Side-chain replacements in a minibinder against the ferric uptake regulation protein

A tyrosine projects from a helix in the middle of this site on the bacterial ferric uptake regulation protein, offering a binder both an aromatic face and a hydroxyl group.

Target sequence: MEPEIEIFREHLGKKGLRNTKERDAIVREISAFHDHFDVDQLYLLIKKKKGVSKASIYRTIPLLIEAGLITEVYLEDGHMHYERTLGRDHHCHLRCNQCRTIIEFSDPRLQEIEREVAQKVGFVPDGHKLEITGLCPQCAALDKRRPGA

Starting minibinder, 71 residues: SYLRERKPTVESYEDVVLEMLKVGPRTFAEYIMFELGGKEEIYRKAYDIIVRFQREKGSVKDLARELLKLQ

Co-folded model of the target and the binder:
């Protein structure tokens, strides 16, 4: 059994919600993703196997985020993209302010900083998110041609 | 079928709004765009309404009512 399914079922139980065939199908499909995805991509894959509605997928997203199973990453063409959270050390990326390109990164020093800060104040951390905004190399090269950049 | 997709009322939307306030405003606005016709114009207007509500902490009923006006 995939760990995401167990985590999700436990989360639903804590909230007094029942597992449904639709919710299980959604979690199973997300567990198989290796890249970022949007709702349209997820719906297309699930639709082939079961009659899960797009509305049901949208309504399940809050539960998946609360359970720590997915994270919002970036917007493209009016559609939010998500990534699986389980199995990643950190959710860290660089976002270009102009072209919206996302560059993923990880650094074990971030985990050390998180631990040290949380210990100093007695905080029990359950994750973090780091976004660095600016200009990607392509956009930075274009910006150097403009006055006042 | 398309006949099973009902246009939301304020009362039915309050429950949806409570659920969707748990996600970021962009996911929320995308869902509103999907529910109310799929036009990018609806996304933009919904996003502005949601961000204002989150900043000002209005009532869920008022938020649902404002979003339904986008129909």

That tyrosine, target Tyr58, shared its helix with Ala55, Arg59 and Pro62. Beside it lay a more polar target patch, with Glu72 and Tyr82 on strands and His79 in a loop. The binder approached with helices 2 and 3 and the loop between them. All structures were computed, and each replacement's effect was judged from a model's assessment of the interface, not measured. Every replacement was made in the binder, starting from the best design so far, called the parent.

1. Phe34Leu was predicted to weaken binding. In the parent, this helix 3 ring rested against target Lys54, Ala55 and Tyr58, whereas the leucine variant could not be placed reliably. Leucine may have fitted that surface less well than a flat ring, and Phe34 stayed.

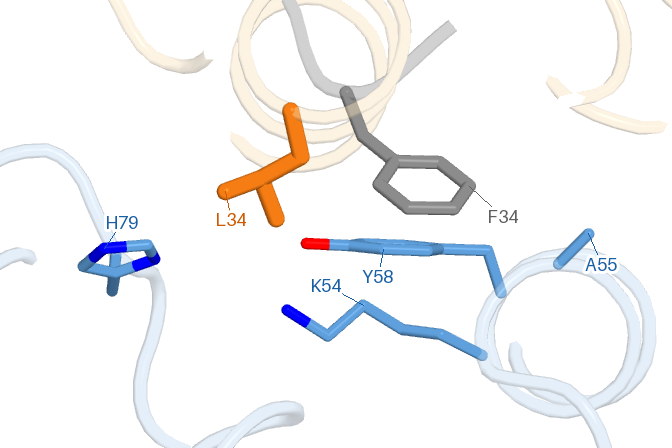
Phe34Leu overlaid on the parent's pose near target Lys54, Ala55, Tyr58 and His79, with the old side chain gray, the new one orange and target residues blue. Each close-up shows one of several predicted models, with close polar atoms joined by dashes; some don't hold up in repeat predictions, and the text doesn't count them.

2. With Lys22Tyr, predicted affinity increased greatly. The helix 2 lysine had formed a salt bridge with target Glu66 but also sat near the positive charge of target Lys15. Tyrosine kept contact with Glu66 without carrying a charge, so relief of repulsion may have outweighed the lost bridge in this setting. This variant became the parent.

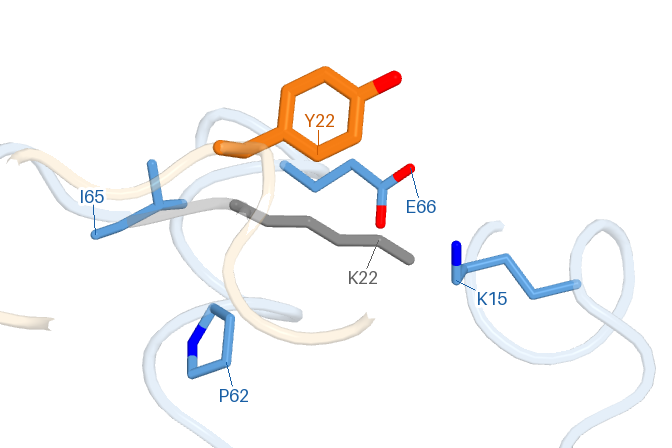
Lys22Tyr with target Lys15, Pro62, Ile65 and Glu66.

3. Arg4Gln, Met20Phe, Tyr22Lys and Gly24Met together left predicted binding about the same. Lys22 regained its charged neighbors, Phe20 reached target Arg59 as well as Pro62, and Met24 leaned on target Glu72, while position 4 made no lasting contact. Binder Arg26 lost target Met80, and binder Thr27 lost its hydrogen bond to target Tyr82. Gains may have offset losses, and the parent was kept.

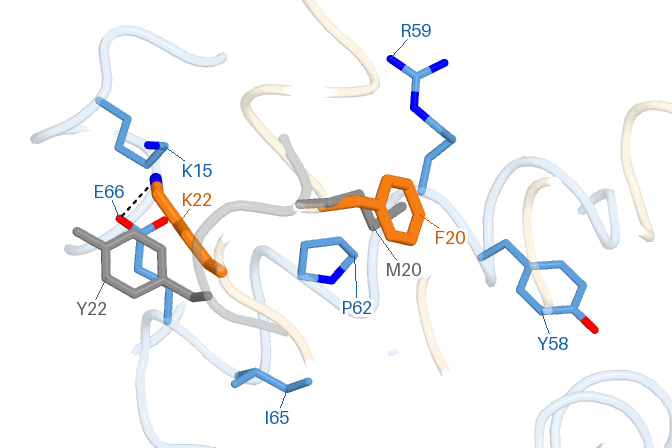
Tyr22Lys and Met20Phe with target Lys15, Arg59, Pro62 and Glu66.

4. Gly24Lys made predicted binding much weaker. This loop position kept its backbone hydrogen bond to target Glu72 and added side-chain contact there, but binder Arg26 lost touch with target Met80. The methionine-containing variant had shown the same changes without a net penalty, so the contacts did not explain the drop.

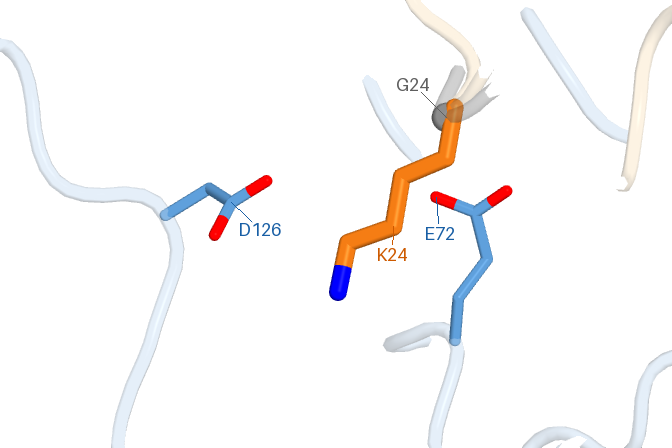
Gly24Lys with target Glu72 and Asp126.

5. After Tyr31Phe, predicted affinity decreased sharply. The helix 3 ring still lay against target Tyr58 and Arg59, and binder Val23 gained contact with target Ile61, but the hydrogen bond to Arg59 was gone. A wholly nonpolar ring may be a poorer neighbor for that charged side chain.

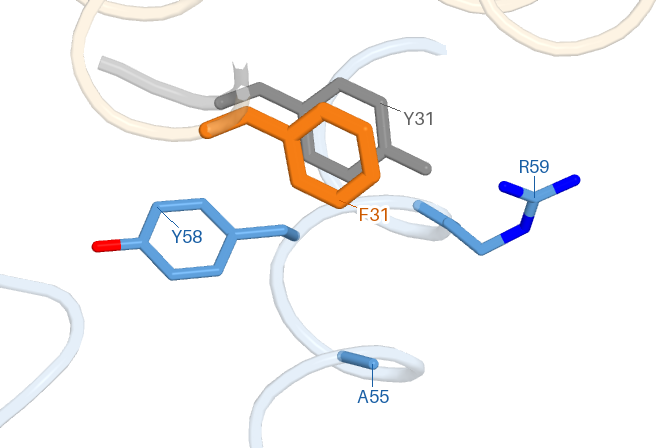
Tyr31Phe with target Ala55, Tyr58 and Arg59.

6. Combining Glu14Tyr, Tyr22Gly, Tyr47Phe and Lys61Glu left predicted affinity essentially unchanged. Of these positions, only 22 met the target steadily, and there glycine traded contact with target Glu66 for a faint brush with Ile65. This suggested that the tyrosine ring was dispensable, though the parent was retained.

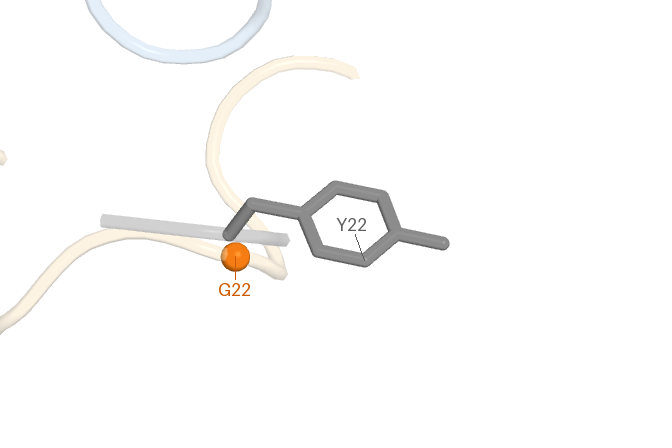
Tyr22Gly with the parent overlaid on the variant's pose and no target residue near enough to draw.

7. Met20Val, Thr27Met, Glu30Phe and Tyr31Trp were jointly predicted to weaken binding greatly, and no dependable complex emerged. Binder Thr27 had hydrogen-bonded to target Glu72 and Tyr82, and binder Glu30 to target Tyr58, His79 and the Met80 backbone. Hydrophobic replacements could hardly reproduce that network, although the changes at 20 and 31 could also have contributed.

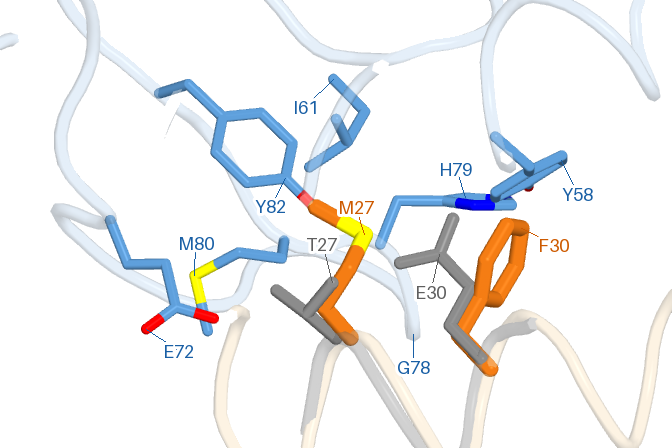
Glu30Phe and Thr27Met on the parent's pose, with target Tyr58, Glu72, His79, Met80 and Tyr82.

8. Predicted binding was far weaker with Phe34Tyr. The phenylalanine's contacts with target Lys54, Ala55 and Tyr58 gave way to an uncertain placement of the binder. Since only a hydroxyl was added, the ring tip may have lacked room or a polar partner for it.

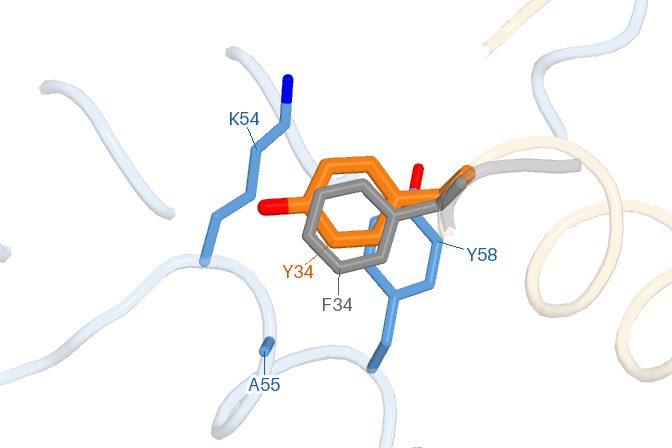
Phe34Tyr with target Lys54, Ala55 and Tyr58.

9. Glu30Asn decreased predicted affinity steeply and left the binding arrangement unresolved. From helix 3, glutamate had reached target Tyr58, His79 and the Met80 backbone. Asparagine is shorter and neutral, so it probably could not accept the same hydrogen bonds despite being polar.

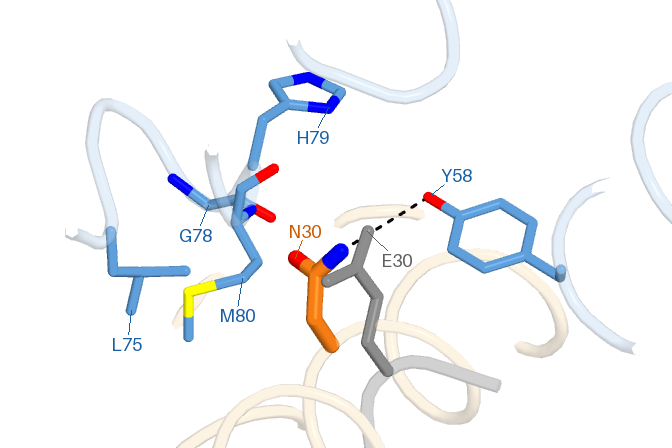
Glu30Asn with target Tyr58, Leu75, Gly78, His79 and Met80.

10. For Thr27Val, Glu30Thr, Tyr31Glu and Tyr43Asn, predicted binding was much weaker, with no trustworthy placement. The set removed the hydroxyl that bonded to target Glu72 and Tyr82, the carboxylate facing target His79, and the ring beside target Tyr58 and Arg59. Binder Tyr43, on helix 4, had only grazed the target. No single replacement could be blamed.

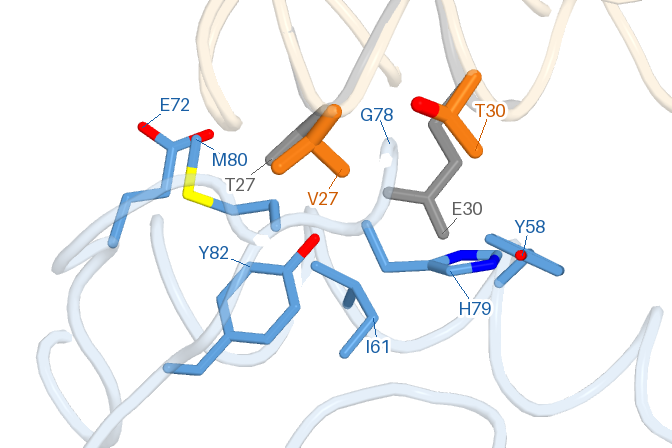
Glu30Thr and Thr27Val on the parent's pose, with target Tyr58, Glu72, His79, Met80 and Tyr82.

11. Met20Leu was predicted to weaken binding severely. The helix 2 methionine had nestled against target Pro62, while the variant found no well-defined position. Both residues are hydrophobic, so shape was the likelier issue, with leucine's branched end perhaps fitting poorly against the target helix.

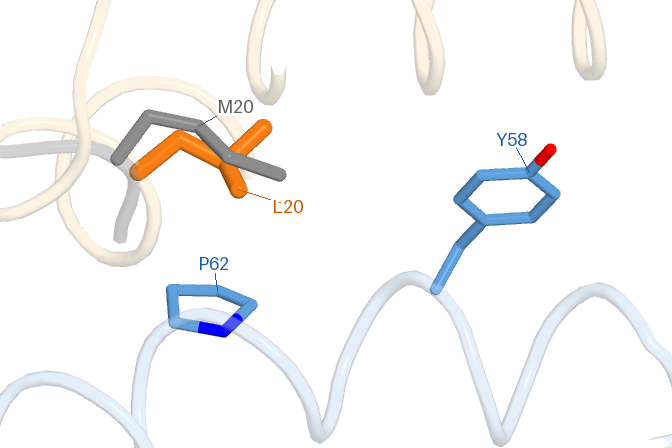
Met20Leu with target Tyr58 and Pro62.

12. Val23Ala was predicted to strengthen binding. The smaller loop residue gave up target Ile65 but kept Pro62. Meanwhile, binder Val16 and Met20 gained contact with target Arg59, and binder Tyr22 with target Pro62. Trimming the loop may have let helix 2 settle closer, and this variant became the parent.

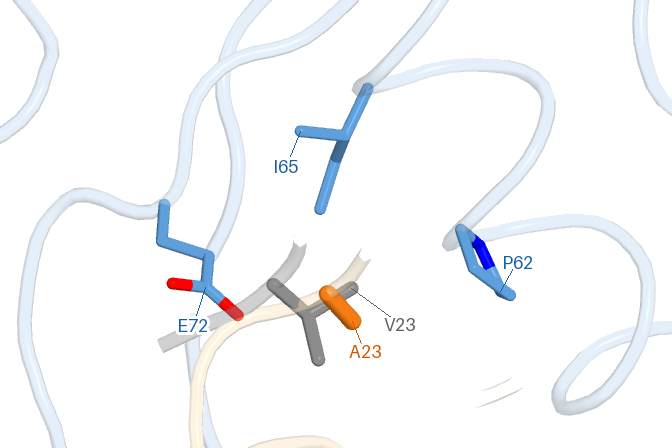
Val23Ala with target Pro62, Ile65 and Glu72.

13. Predicted affinity decreased with Ala23Trp. Tryptophan reached target Tyr58 and Arg59 in addition to Pro62, but the binder shifted. New contacts included a salt bridge from binder Arg26 to target Glu72, yet binder Val16 and Met20 lost target Arg59, and Met20 also lost target Pro62. The bulk apparently displaced helix 2, and Ala23 stayed.

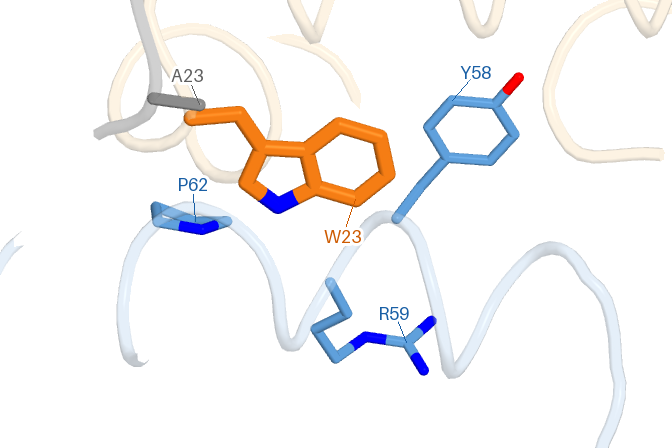
Ala23Trp with the parent overlaid on the variant's pose, beside target Tyr58, Arg59 and Pro62.

14. Glu30Pro gave far weaker predicted binding and no credible complex. Proline has no side-chain group to replace the hydrogen bonds to target Tyr58, His79 and Met80. It also lacks a backbone amide hydrogen, so it may have distorted helix 3.

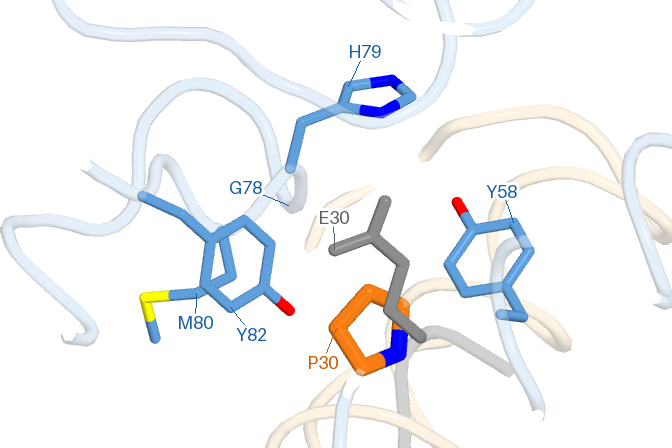
Glu30Pro with target Tyr58, Gly78, His79, Met80 and Tyr82.

15. With Tyr22Gly, Tyr31Trp, Phe34Val and Tyr43Asn, predicted affinity increased. Trp31 kept target Tyr58 and Arg59 and extended to Ala55, while Val34 kept target Ala55 and Tyr58 but released Lys54. Gly22 gave up target Glu66 and a hydrogen bond to Lys15, and Asn43 made no persistent contact. Binder Met20 gained target Tyr58 and binder Thr27 gained target Ile61, although binder Glu30 lost its hydrogen bond to target His79. A larger residue at 31 and a smaller one a helical turn away may have complemented each other, but neither was tested alone. All four replacements were carried forward.

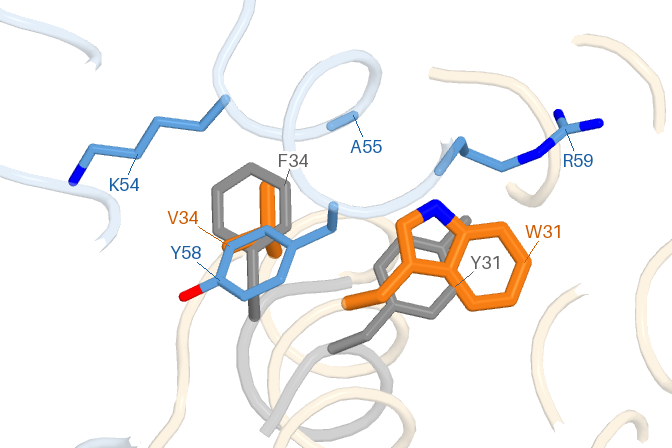
Phe34Val and Tyr31Trp with target Lys54, Ala55, Tyr58 and Arg59.

16. Glu19Arg, Gly24Glu, Arg26Lys and Thr27Glu together were predicted to weaken binding drastically, leaving the binder's position in doubt. Glu19 had formed a salt bridge with target Arg59, which arginine would be expected to repel. Glutamates at 24 and 27 could likewise have repelled target Glu72, and lysine might not have matched Arg26 against target Tyr74 and Met80. These effects could not be separated.

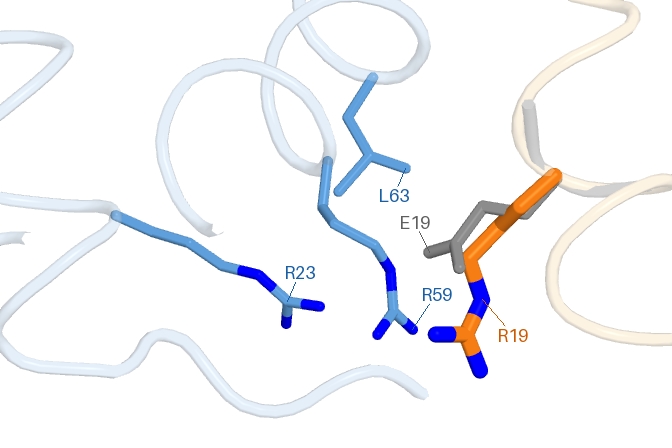
Glu19Arg on the parent's pose, with target Arg23, Arg59 and Leu63.

17. Glu35Ile brought a large decrease in predicted affinity, and the complex was no longer well defined. This helix 3 glutamate had only skimmed target Ala55, so its direct contacts did not account for the result.

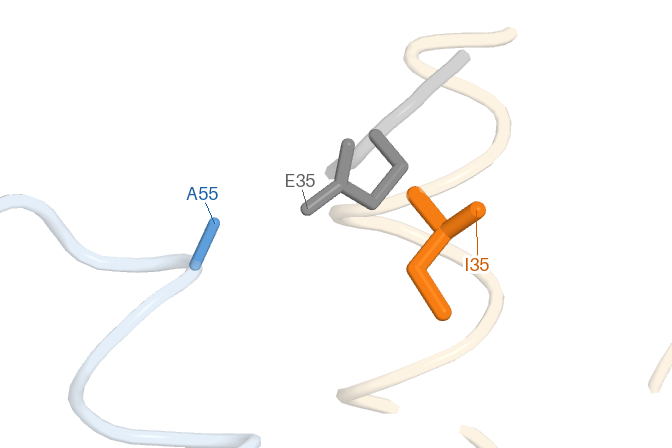
Glu35Ile on the parent's pose, with target Ala55.

18. Predicted binding became much weaker with Trp31Val. The indole had spread across target Ala55, Tyr58 and Arg59, and without it no reliable arrangement was found. Valine was probably too small to cover that surface, especially with another valine at 34.

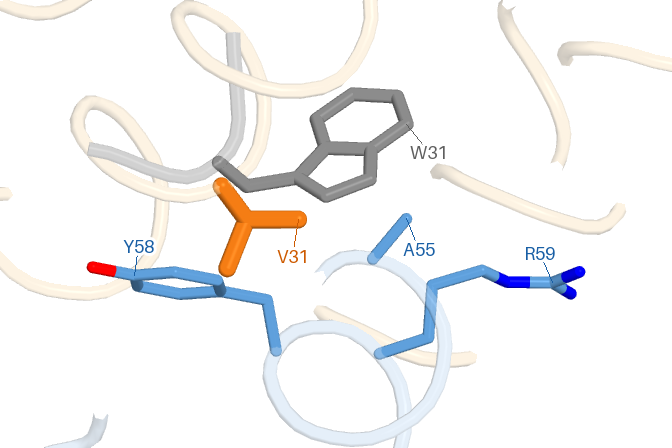
Trp31Val with target Ala55, Tyr58 and Arg59.

19. Glu19Ala, Ala23Leu, Gly24Ala and Val34Met decreased predicted affinity greatly and yielded no convincing placement. The set removed the salt bridge to target Arg59, enlarged the loop beside target Pro62 and Glu72, and lengthened the side chain facing target Ala55 and Tyr58. Lost attraction and crowding were both plausible causes, and the parent was kept.

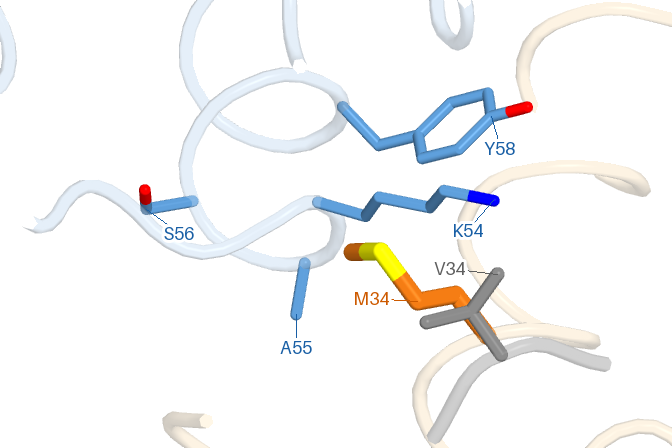
Val34Met on the parent's pose, with target Lys54, Ala55, Ser56 and Tyr58.

The best design overall was variant 15, with far stronger predicted binding than the start and a confidently modelled interface. Its net replacements were Lys22Gly, Val23Ala, Tyr31Trp, Phe34Val and Tyr43Asn.

Final sequence: SYLRERKPTVESYEDVVLEMLGAGPRTFAEWIMVELGGKEEINRKAYDIIVRFQREKGSVKDLARELLKLQ

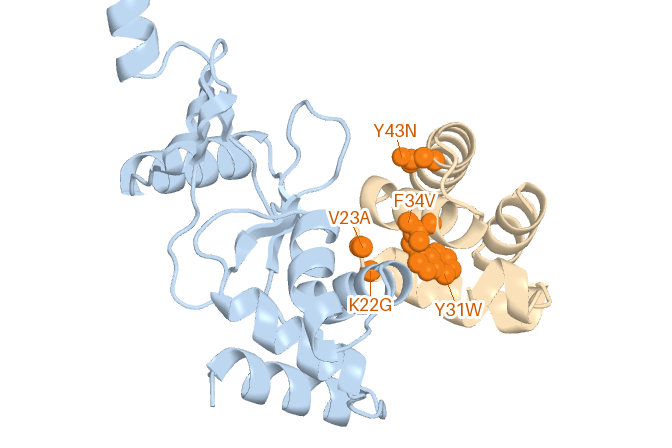
The whole final complex, with the target pale blue, the binder pale orange and side chains that differ from the start as orange spheres.

Overall, the predictions favored a closely fitted, largely hydrophobic surface over the target helix from Ala55 to Pro62. On the binder, that meant Val16, Met20, a small alanine at 23, and a large aromatic with a polar group at 31. Tyr31 was accompanied by Phe34, and Trp31 by the smaller Val34. Binder position 22 needed no large side chain and was uncharged in every improved design.

Around that surface, the predictions favored keeping binder Glu19 opposite target Arg59, binder Thr27 bonded to target Glu72 and Tyr82, and binder Glu30 reaching target Tyr58 and the Met80 backbone. They disfavored tryptophan at binder position 23, lysine in place of Gly24, asparagine or proline at 30, valine at 31 and isoleucine at 35. Even the conservative replacements Met20Leu, Tyr31Phe, Phe34Leu and Phe34Tyr lowered predicted affinity, so chemical similarity alone was a poor guide at this site.